# Reading the interface of a minibinder for a PilZ domain-containing protein

The target is a PilZ domain-containing protein from Candidatus Omnitrophota.

Target sequence, possibly one domain of the protein: MSQKVERRKYPRIRDENISIKLSGDGFDTITQSLDVSASGIYCKVDRPIPVMSRVQLVLSLPGKPNASHPITMNIDGVVVREHPVKKDGRVQYYDVAIFFNMLMPKERKSLIQYINSRVE

Starting binder sequence: NEEELMRHIIAFLKLNVRIAFFLLEDLGLSQKETEDLGDQNAEAFAKKYGASDKIKQDLKKILKIIVSTVWKIVNN

A model of the two together, with the target as the first chain:
């Protein structure tokens, strides 16, 4: 019997409520998360961002329902996967995976807490 | 100059060890998929820093070794 091996070290959640501001050389764009973990994030963008591009991310995590202050964090990231999604031979958007190259310990704890609160 | 290029190569390799863990462990990519992305990363590096074709091919070989090693760690 084949046994599937879970390869993921960090839990990942599908969460589309995280606002992401991506900035790099010559661009500044806003998107929403698709998948997130403590080590990286997956999102759709409307432009090519080549692999190995350094990017700055500003994540905005929604707070508790009654909280007046969302949690924001600044992350130094690297694009590690970029896949154009095509329809009728034309690129509709790009799926990008971004590795969190630098995330301060306090911010990592906050992100882990947010993720854990969404895992059943 | 050659010293500056070597510093960039070292930084690139250190980063790619961490990227291999992310791709294999967090995203769950196959070894082959991760090697293919490594080839793309070496191409991007060579274009950015004007590295020779020999350096580019050597980096691809080194990245395959890194990926194979990380794959064994993640799957053991």
């Amino acid at each position: 019997m084949s046994q599937k091996v879970e390869r993921r070290k960090y839990p990942r959640i599908r969460d589309e409520n995280i606002s992401i501001k991506l900035s790099g050389d010559g661009f500044d764009t806003i998107t929403q998360s698709l998948d997130v973990s403590a080590s990286g994030i997956y999102c759709k963008v409307d432009r090519p961002i080549p692999v190995m591009s350094r990017v700055q991310l500003v994540l905005s995590l929604p707070g508790k329902p009654n909280a007046s202050h969302p949690i924001t964090m600044n992350i130094d990231g690297v694009v590690v996967r970029e896949h154009p999604v095509k329809k009728d031979g034309r690129v509709q958007y790009y799926d990008v995976a971004i590795f969190f190259n630098m995330l301060m310990p306090k911010e990592r704890k906050s992100l882990i807490q947010y993720i854990n609160s969404r895992v059943e | 100059n050659e010293e500056e290029l070597m510093r960039h190569i070292i930084a690139f390799l250190k980063l790619n060890v961490r990227i291999a863990f992310f791709l294999l462990e967090d995203l769950g990519l196959s070894q082959k998929e991760t090697e293919d992305l490594g080839d793309q990363n070496a191409e991007a590096f060579a274009k950015k820093y004007g590295a020779s074709d020999k350096i580019k091919q050597d980096l691809k070989k080194i990245l395959k070794i890194i990926v194979s090693t990380v794959w064994k760690i993640v799957n053991n």

Every structure and binding outcome here is a computational prediction, and none comes from an experiment.

## Step 1: F22Y

What happens when F22, in the binder's first helix, gains a hydroxyl?

Prediction: F22Y comes out about level, so the starting sequence remains the working design. Either ring lies against target S39, G40, V80 and F99. Tyrosine gives up target I98, and elsewhere binder I19 leaves target M52 while binder L29 reaches target R81. The site appears to accept both aromatic side chains.

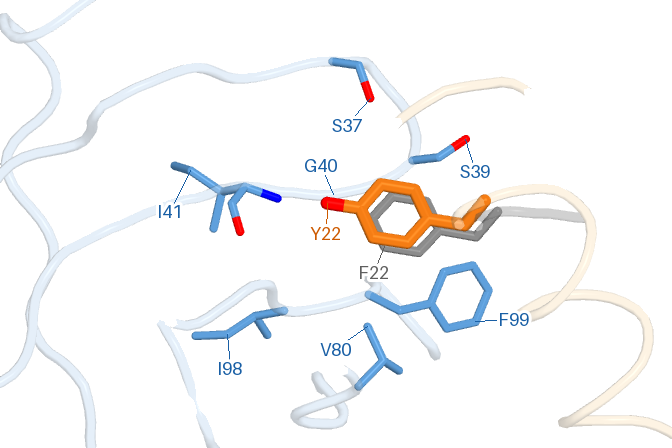
F22Y near target S39, G40, V80, I98 and F99, with the old side chain gray, the new one orange and target residues blue. Only one of the repeated predictions is pictured each time, with dashes for its possible hydrogen bonds; the text counts only contacts that most of the models share.

## Step 2: L27Q

How does a polar amide compare with leucine further along this helix?

Prediction: The calculation has no real preference, and L27Q is not kept. Leucine rests against target R12, whereas glutamine contacts target R81 and hydrogen-bonds to it. Trading one arginine partner for another may be a roughly even exchange.

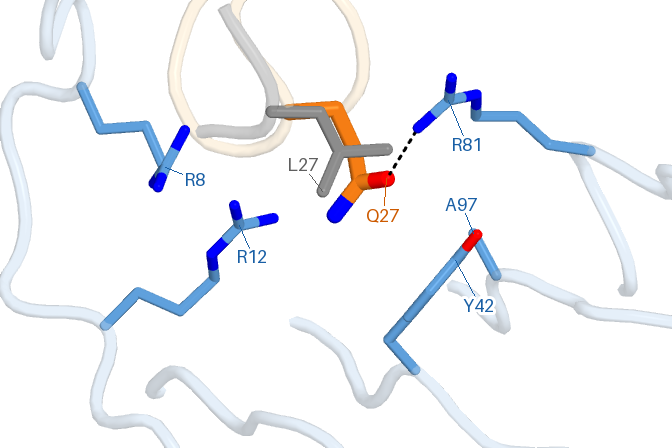
L27Q with target R8, R12, Y42 and R81.

## Step 3: E25Q

What follows from removing the charge at position 25 of the binder's first helix?

Prediction: E25Q is favored by the calculation and enters the working design. Glutamate only grazes target R7, R8 and K9. Glutamine lies along both arginines and hydrogen-bonds to the R7 backbone, while binder D26 gains a salt bridge to target R8.

An acid might seem the natural partner for this basic loop. An amide, however, can donate hydrogen bonds as well as accept them, which may help it engage the backbone.

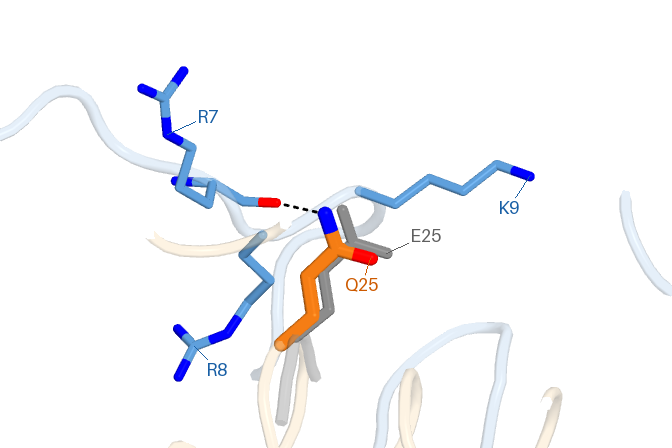
E25Q beside target R7, R8 and K9.

## Step 4: F22Y/A44Q

What if tyrosine 22 is paired with a glutamine in the binder's second helix?

Prediction: F22Y/A44Q comes out ahead, and both replacements are carried forward. Binder A44 touches only target M52, while the longer glutamine also reaches V51. Binder Y22 again gives up target I98, and binder D26 loses its salt bridge to target R8. The earlier tie for F22Y hints at a contribution from Q44, but A44Q is not tested alone, so the gain belongs to the pair.

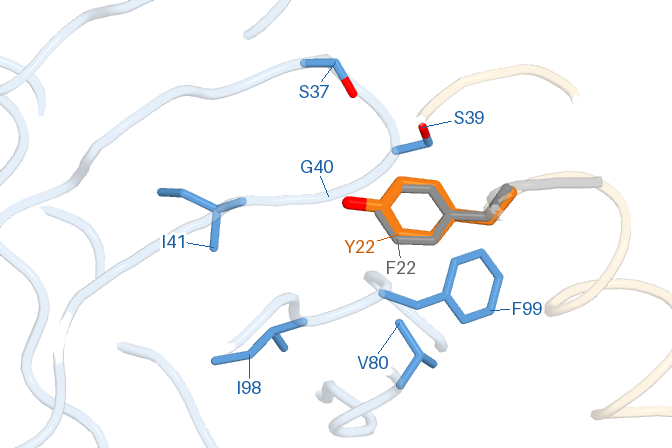
F22Y with target S39, G40, V80, I98 and F99.

## Step 5: Q25Y

How does an aromatic ring fare at binder position 25?

Prediction: Q25Y falls behind, and the working design keeps glutamine. Tyrosine spreads across target R7, R8 and K9, and the backbone hydrogen bond moves from R7 to R8. A bulky, rigid ring may suit this loop less well than a flexible amide, even though it touches more of it.

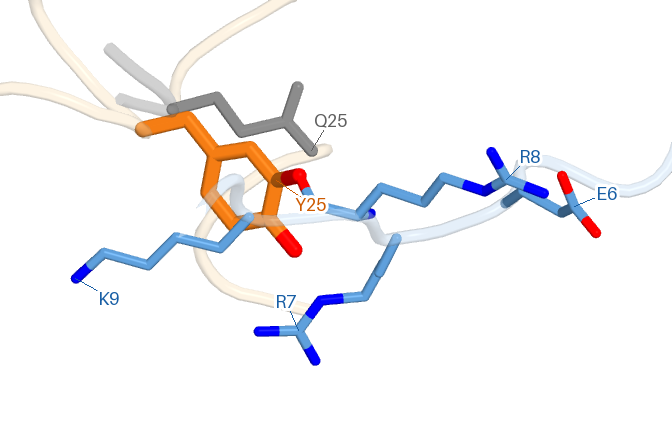
Q25Y beside target E6, R7, R8 and K9.

## Step 6: D26H/E33H

Suppose an acid in each of the binder's first two helices becomes histidine: what then?

Prediction: The calculation strongly disfavors D26H/E33H, and neither replacement is kept. Beforehand, binder D26 forms a salt bridge with target R12 and hydrogen bonds with S37 and S39, while binder E33 only skims target R81. Afterward, the binder cannot be placed reliably, so the histidines' contacts are unknown. Losing the well-connected aspartate is a plausible cause, but the two effects cannot be separated.

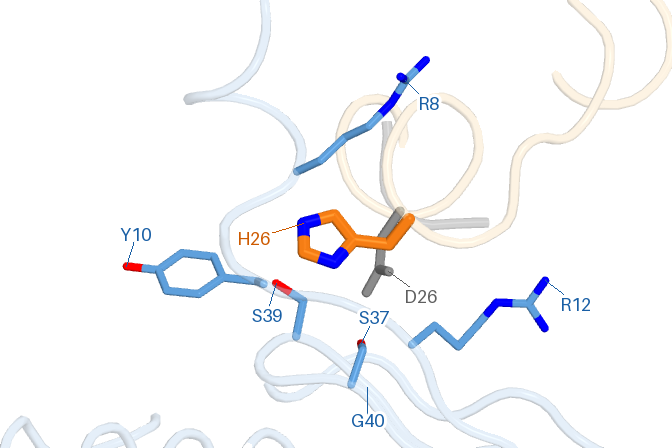
D26H with target R8, R12, S37 and S39.

## Step 7: F12E

What does an acid do in place of the ring at position 12 of the binder's first helix?

Prediction: F12E comes out far behind and is dropped. Phenylalanine rests on target M52, whereas glutamate hardly reaches M52 or R54. Binder Q44 also loses M52, and the salt bridge from binder D26 to target R12 disappears. A carboxylate is probably a poor cover for the nonpolar methionine.

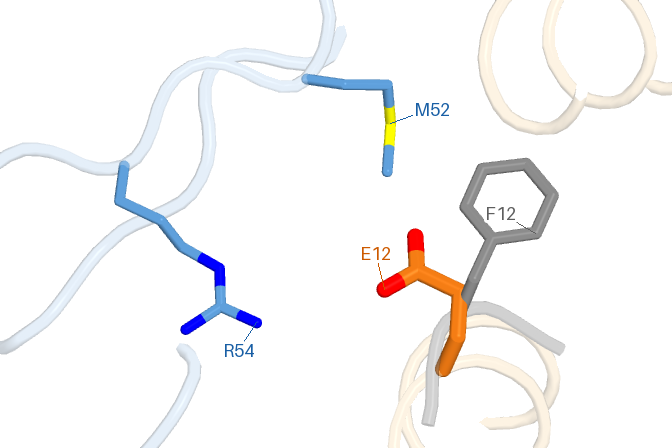
F12E near target M52 and R54.

## Step 8: F12Y/N16L

What about tyrosine at binder position 12, together with leucine one turn along?

Prediction: This pair is heavily disfavored, leaving the working design unchanged. Binder Y12 still meets target M52, and binder L16 settles against that methionine, which asparagine only brushes. These contacts do not explain the setback, and neither replacement can be singled out.

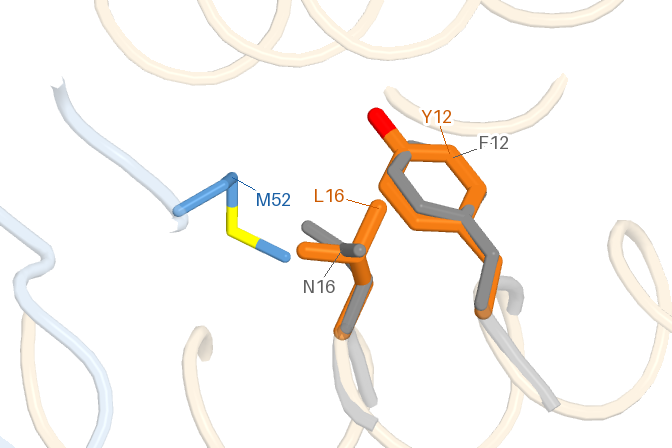
F12Y/N16L beside target M52.

## Step 9: L15V

Does the length of the nonpolar side chain matter at position 15 of the binder's first helix?

Prediction: L15V lands far behind, so leucine stays. Leucine reaches target V78 and F99, while valine loses both and makes only glancing contact with target M52 and N101. Valine is probably too short for this hydrophobic patch, and its branching near the backbone is also less suited to a helix.

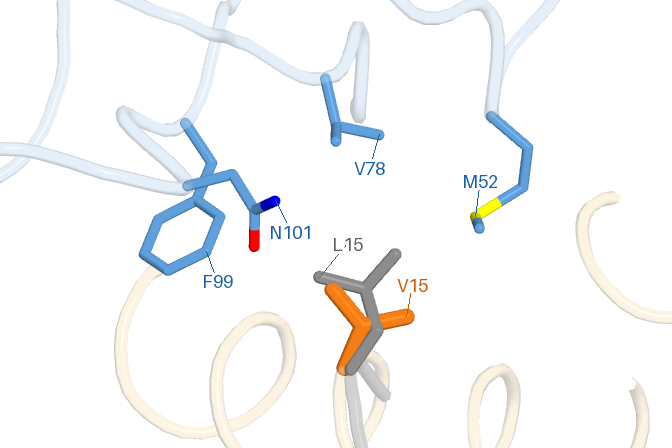
L15V with target M52, V78, F99 and N101.

## Step 10: Q44R

How is a long, positive side chain received at binder position 44?

Prediction: The calculation disfavors Q44R, and glutamine is retained. Glutamine touches target V51 and M52, but arginine keeps only V51. Binder L15 and I19 gain contact with M52, evidently without making up the difference. The cost may lie in the lost contact, or in adding positive charge near an arginine-rich target surface.

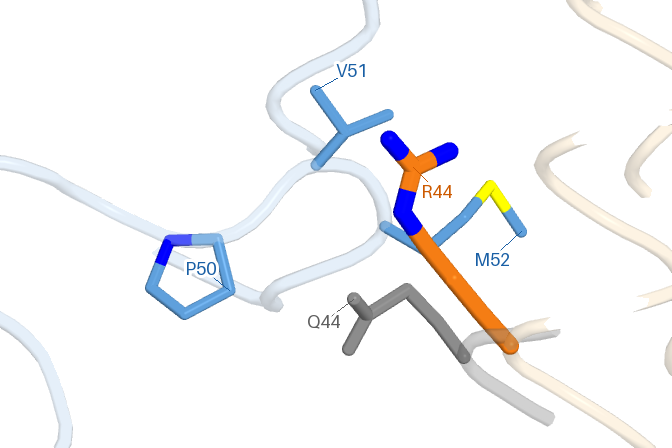
Q44R beside target P50, V51 and M52.

## Step 11: E33W

What comes of putting tryptophan at position 33 in the binder's second helix?

Prediction: E33W trails by a wide margin and is set aside. The ring lies against target R81, which glutamate scarcely meets. However, binder D26 loses its salt bridge to target R12 and its hydrogen bond to S37. The local gain may come at the expense of that polar network, and removing a negative charge could also matter.

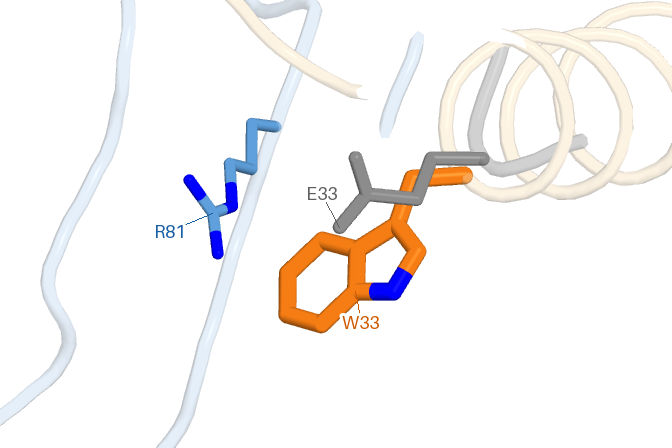
E33W next to target R81.

## Step 12: L29Q

What if the leucine in the loop between the binder's first two helices becomes glutamine?

Prediction: L29Q is strongly disfavored, so L29 remains. Leucine leans on target R81, and glutamine all but loses that contact. Binder F12 also parts from target M52, and binder D26 loses its salt bridge to target R12. Leucine may help seat the whole binder by resting on the hydrocarbon portion of R81.

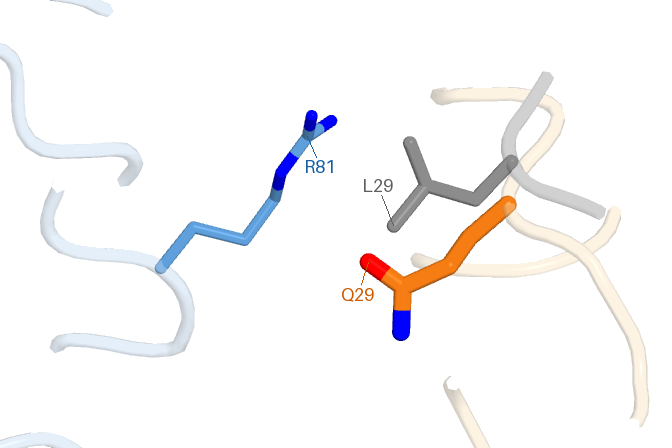
L29Q next to target R81.

## Step 13: N41Y

How does tyrosine compare with a small amide at position 41 of the binder's second helix?

Prediction: N41Y comes out ahead and joins the working design. Asparagine contacts only target M52. Tyrosine spans target V51, M52 and V80 and hydrogen-bonds to the V80 backbone. It probably suits the site because the ring covers nonpolar surface while the hydroxyl finds a polar partner.

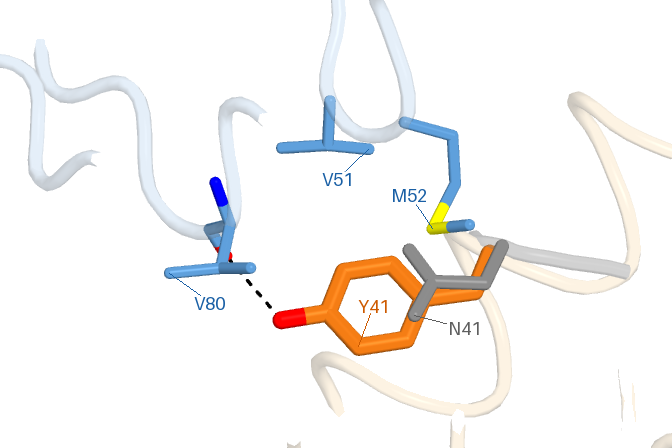
N41Y with target V51, M52 and V80.

## Step 14: Q44E

Does a negative charge at binder position 44 change the picture?

Prediction: Q44E is neither favored nor disfavored, and Q44 stays. Glutamate preserves the contacts with target V51 and M52, although binder Q25 slips off target R8. Contact with this patch seems to matter more than the choice between amide and acid.

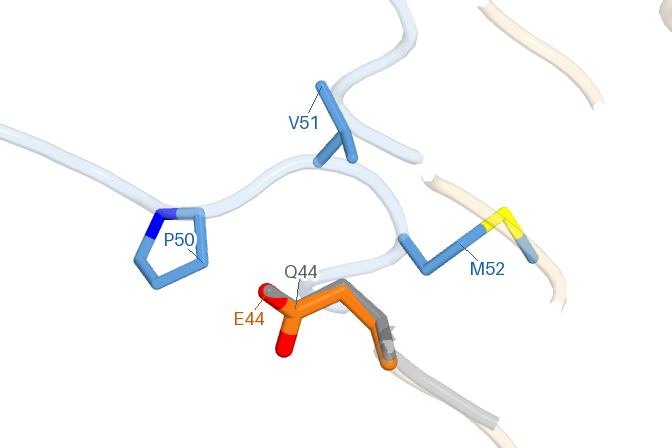
Q44E beside target P50, V51 and M52.

## Step 15: L27E

What does an acid bring to binder position 27?

Prediction: The result is roughly a tie, and L27E is not adopted. Leucine's contacts with target R12 and Y42 give way to a salt bridge with target R81. New hydrogen bonds also link binder Y22 to target R12 and binder D26 to target S39. As with L27Q, polar gains may simply offset lost packing and the cost of shedding water.

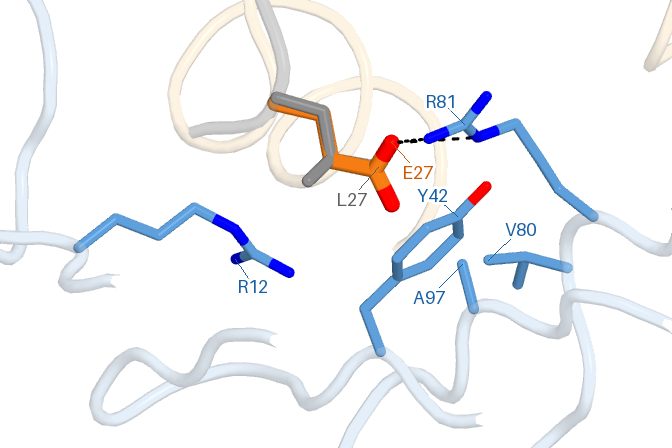
L27E with target R12, Y42 and R81.

## Step 16: Q25E/Q44A

What happens when binder positions 25 and 44 return to their starting residues?

Prediction: Q25E/Q44A finishes about even, and the working design keeps both glutamines. Binder E25 loses the hydrogen bond to target R7 and only grazes R8. Binder A44 holds target M52 but not V51, and a backbone hydrogen bond between binder D26 and target R8 disappears. These losses do not explain a tie. Perhaps the glutamines matter less once binder Y41 is present.

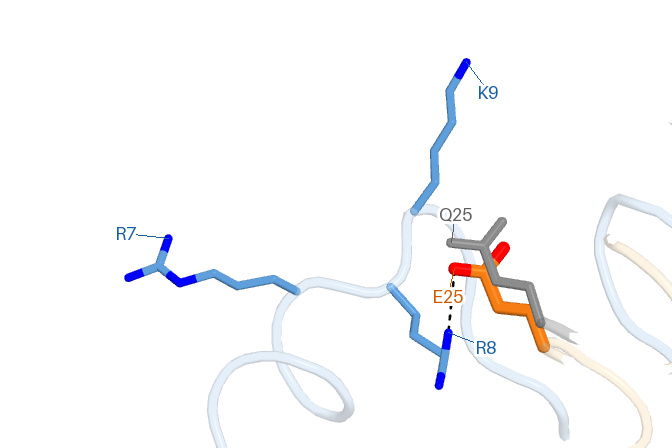
Q25E beside target R7, R8 and K9.

## Step 17: Y22F

What is the effect of removing the hydroxyl from binder Y22?

Prediction: Y22F makes little difference to the calculation, so tyrosine stays. Phenylalanine keeps target S39, G40, V80 and F99 and regains I98, while binder D26 gains a hydrogen bond to target S39. As in step 1, the hydroxyl appears optional.

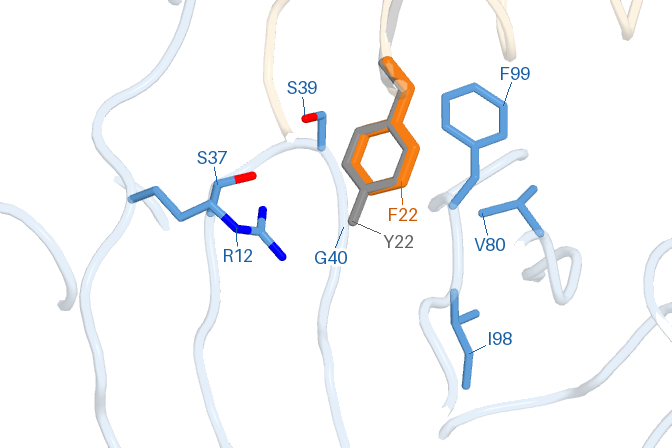
Y22F with target R12, S39, G40, V80, I98 and F99.

## The design with F22Y/E25Q/N41Y/A44Q

The best design overall is the working design from step 13. It comes out far ahead of the start in the prediction, and its interface is modelled with confidence.

Final sequence: NEEELMRHIIAFLKLNVRIAFYLLQDLGLSQKETEDLGDQYAEQFAKKYGASDKIKQDLKKILKIIVSTVWKIVNN

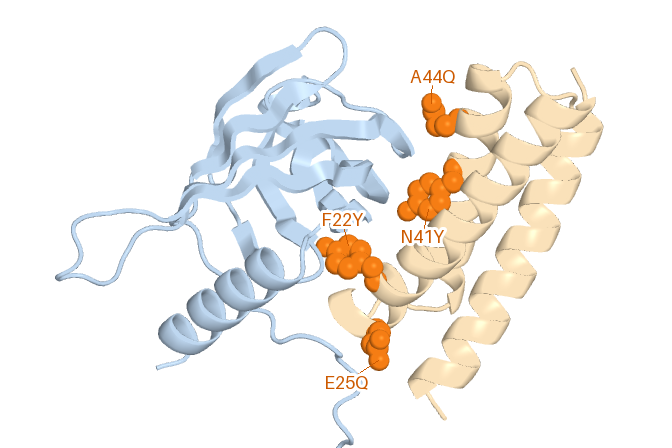
The whole final complex, with the target pale blue, the binder pale orange and the side chains that differ from the start as orange spheres.

## What does this target want from a binder?

The predictions favor nonpolar cover for target V51, M52, V78, V80 and F99. The binder supplies F12 against M52, L15 against V78 and F99, and I19 and L23 around V80. Either phenylalanine or tyrosine serves at binder position 22. Tyrosine is favored over asparagine at binder position 41, where it combines packing with a hydrogen bond to the target backbone.

Around this patch, the favored design makes polar links. Binder D26 pairs with target R8 and R12 and hydrogen-bonds to S37, while binder R18 hydrogen-bonds to target N101. Not every target arginine calls for a polar partner, since leucine is strongly preferred to glutamine at binder position 29, beside R81. Binder position 27 accepts leucine, glutamine or glutamate. Glutamines suit binder positions 25 and 44, though they can be reverted together with little predicted change in the final design.

In the binder, the predictions argue against an acid at 12, valine at 15, tyrosine at 25, tryptophan at 33 and arginine at 44, and against the pairs F12Y/N16L and D26H/E33H. Several of the largest setbacks coincide with losing the salt bridge from binder D26 to target R12 after a replacement elsewhere, so each new contact is best weighed against what happens across the rest of the modelled interface.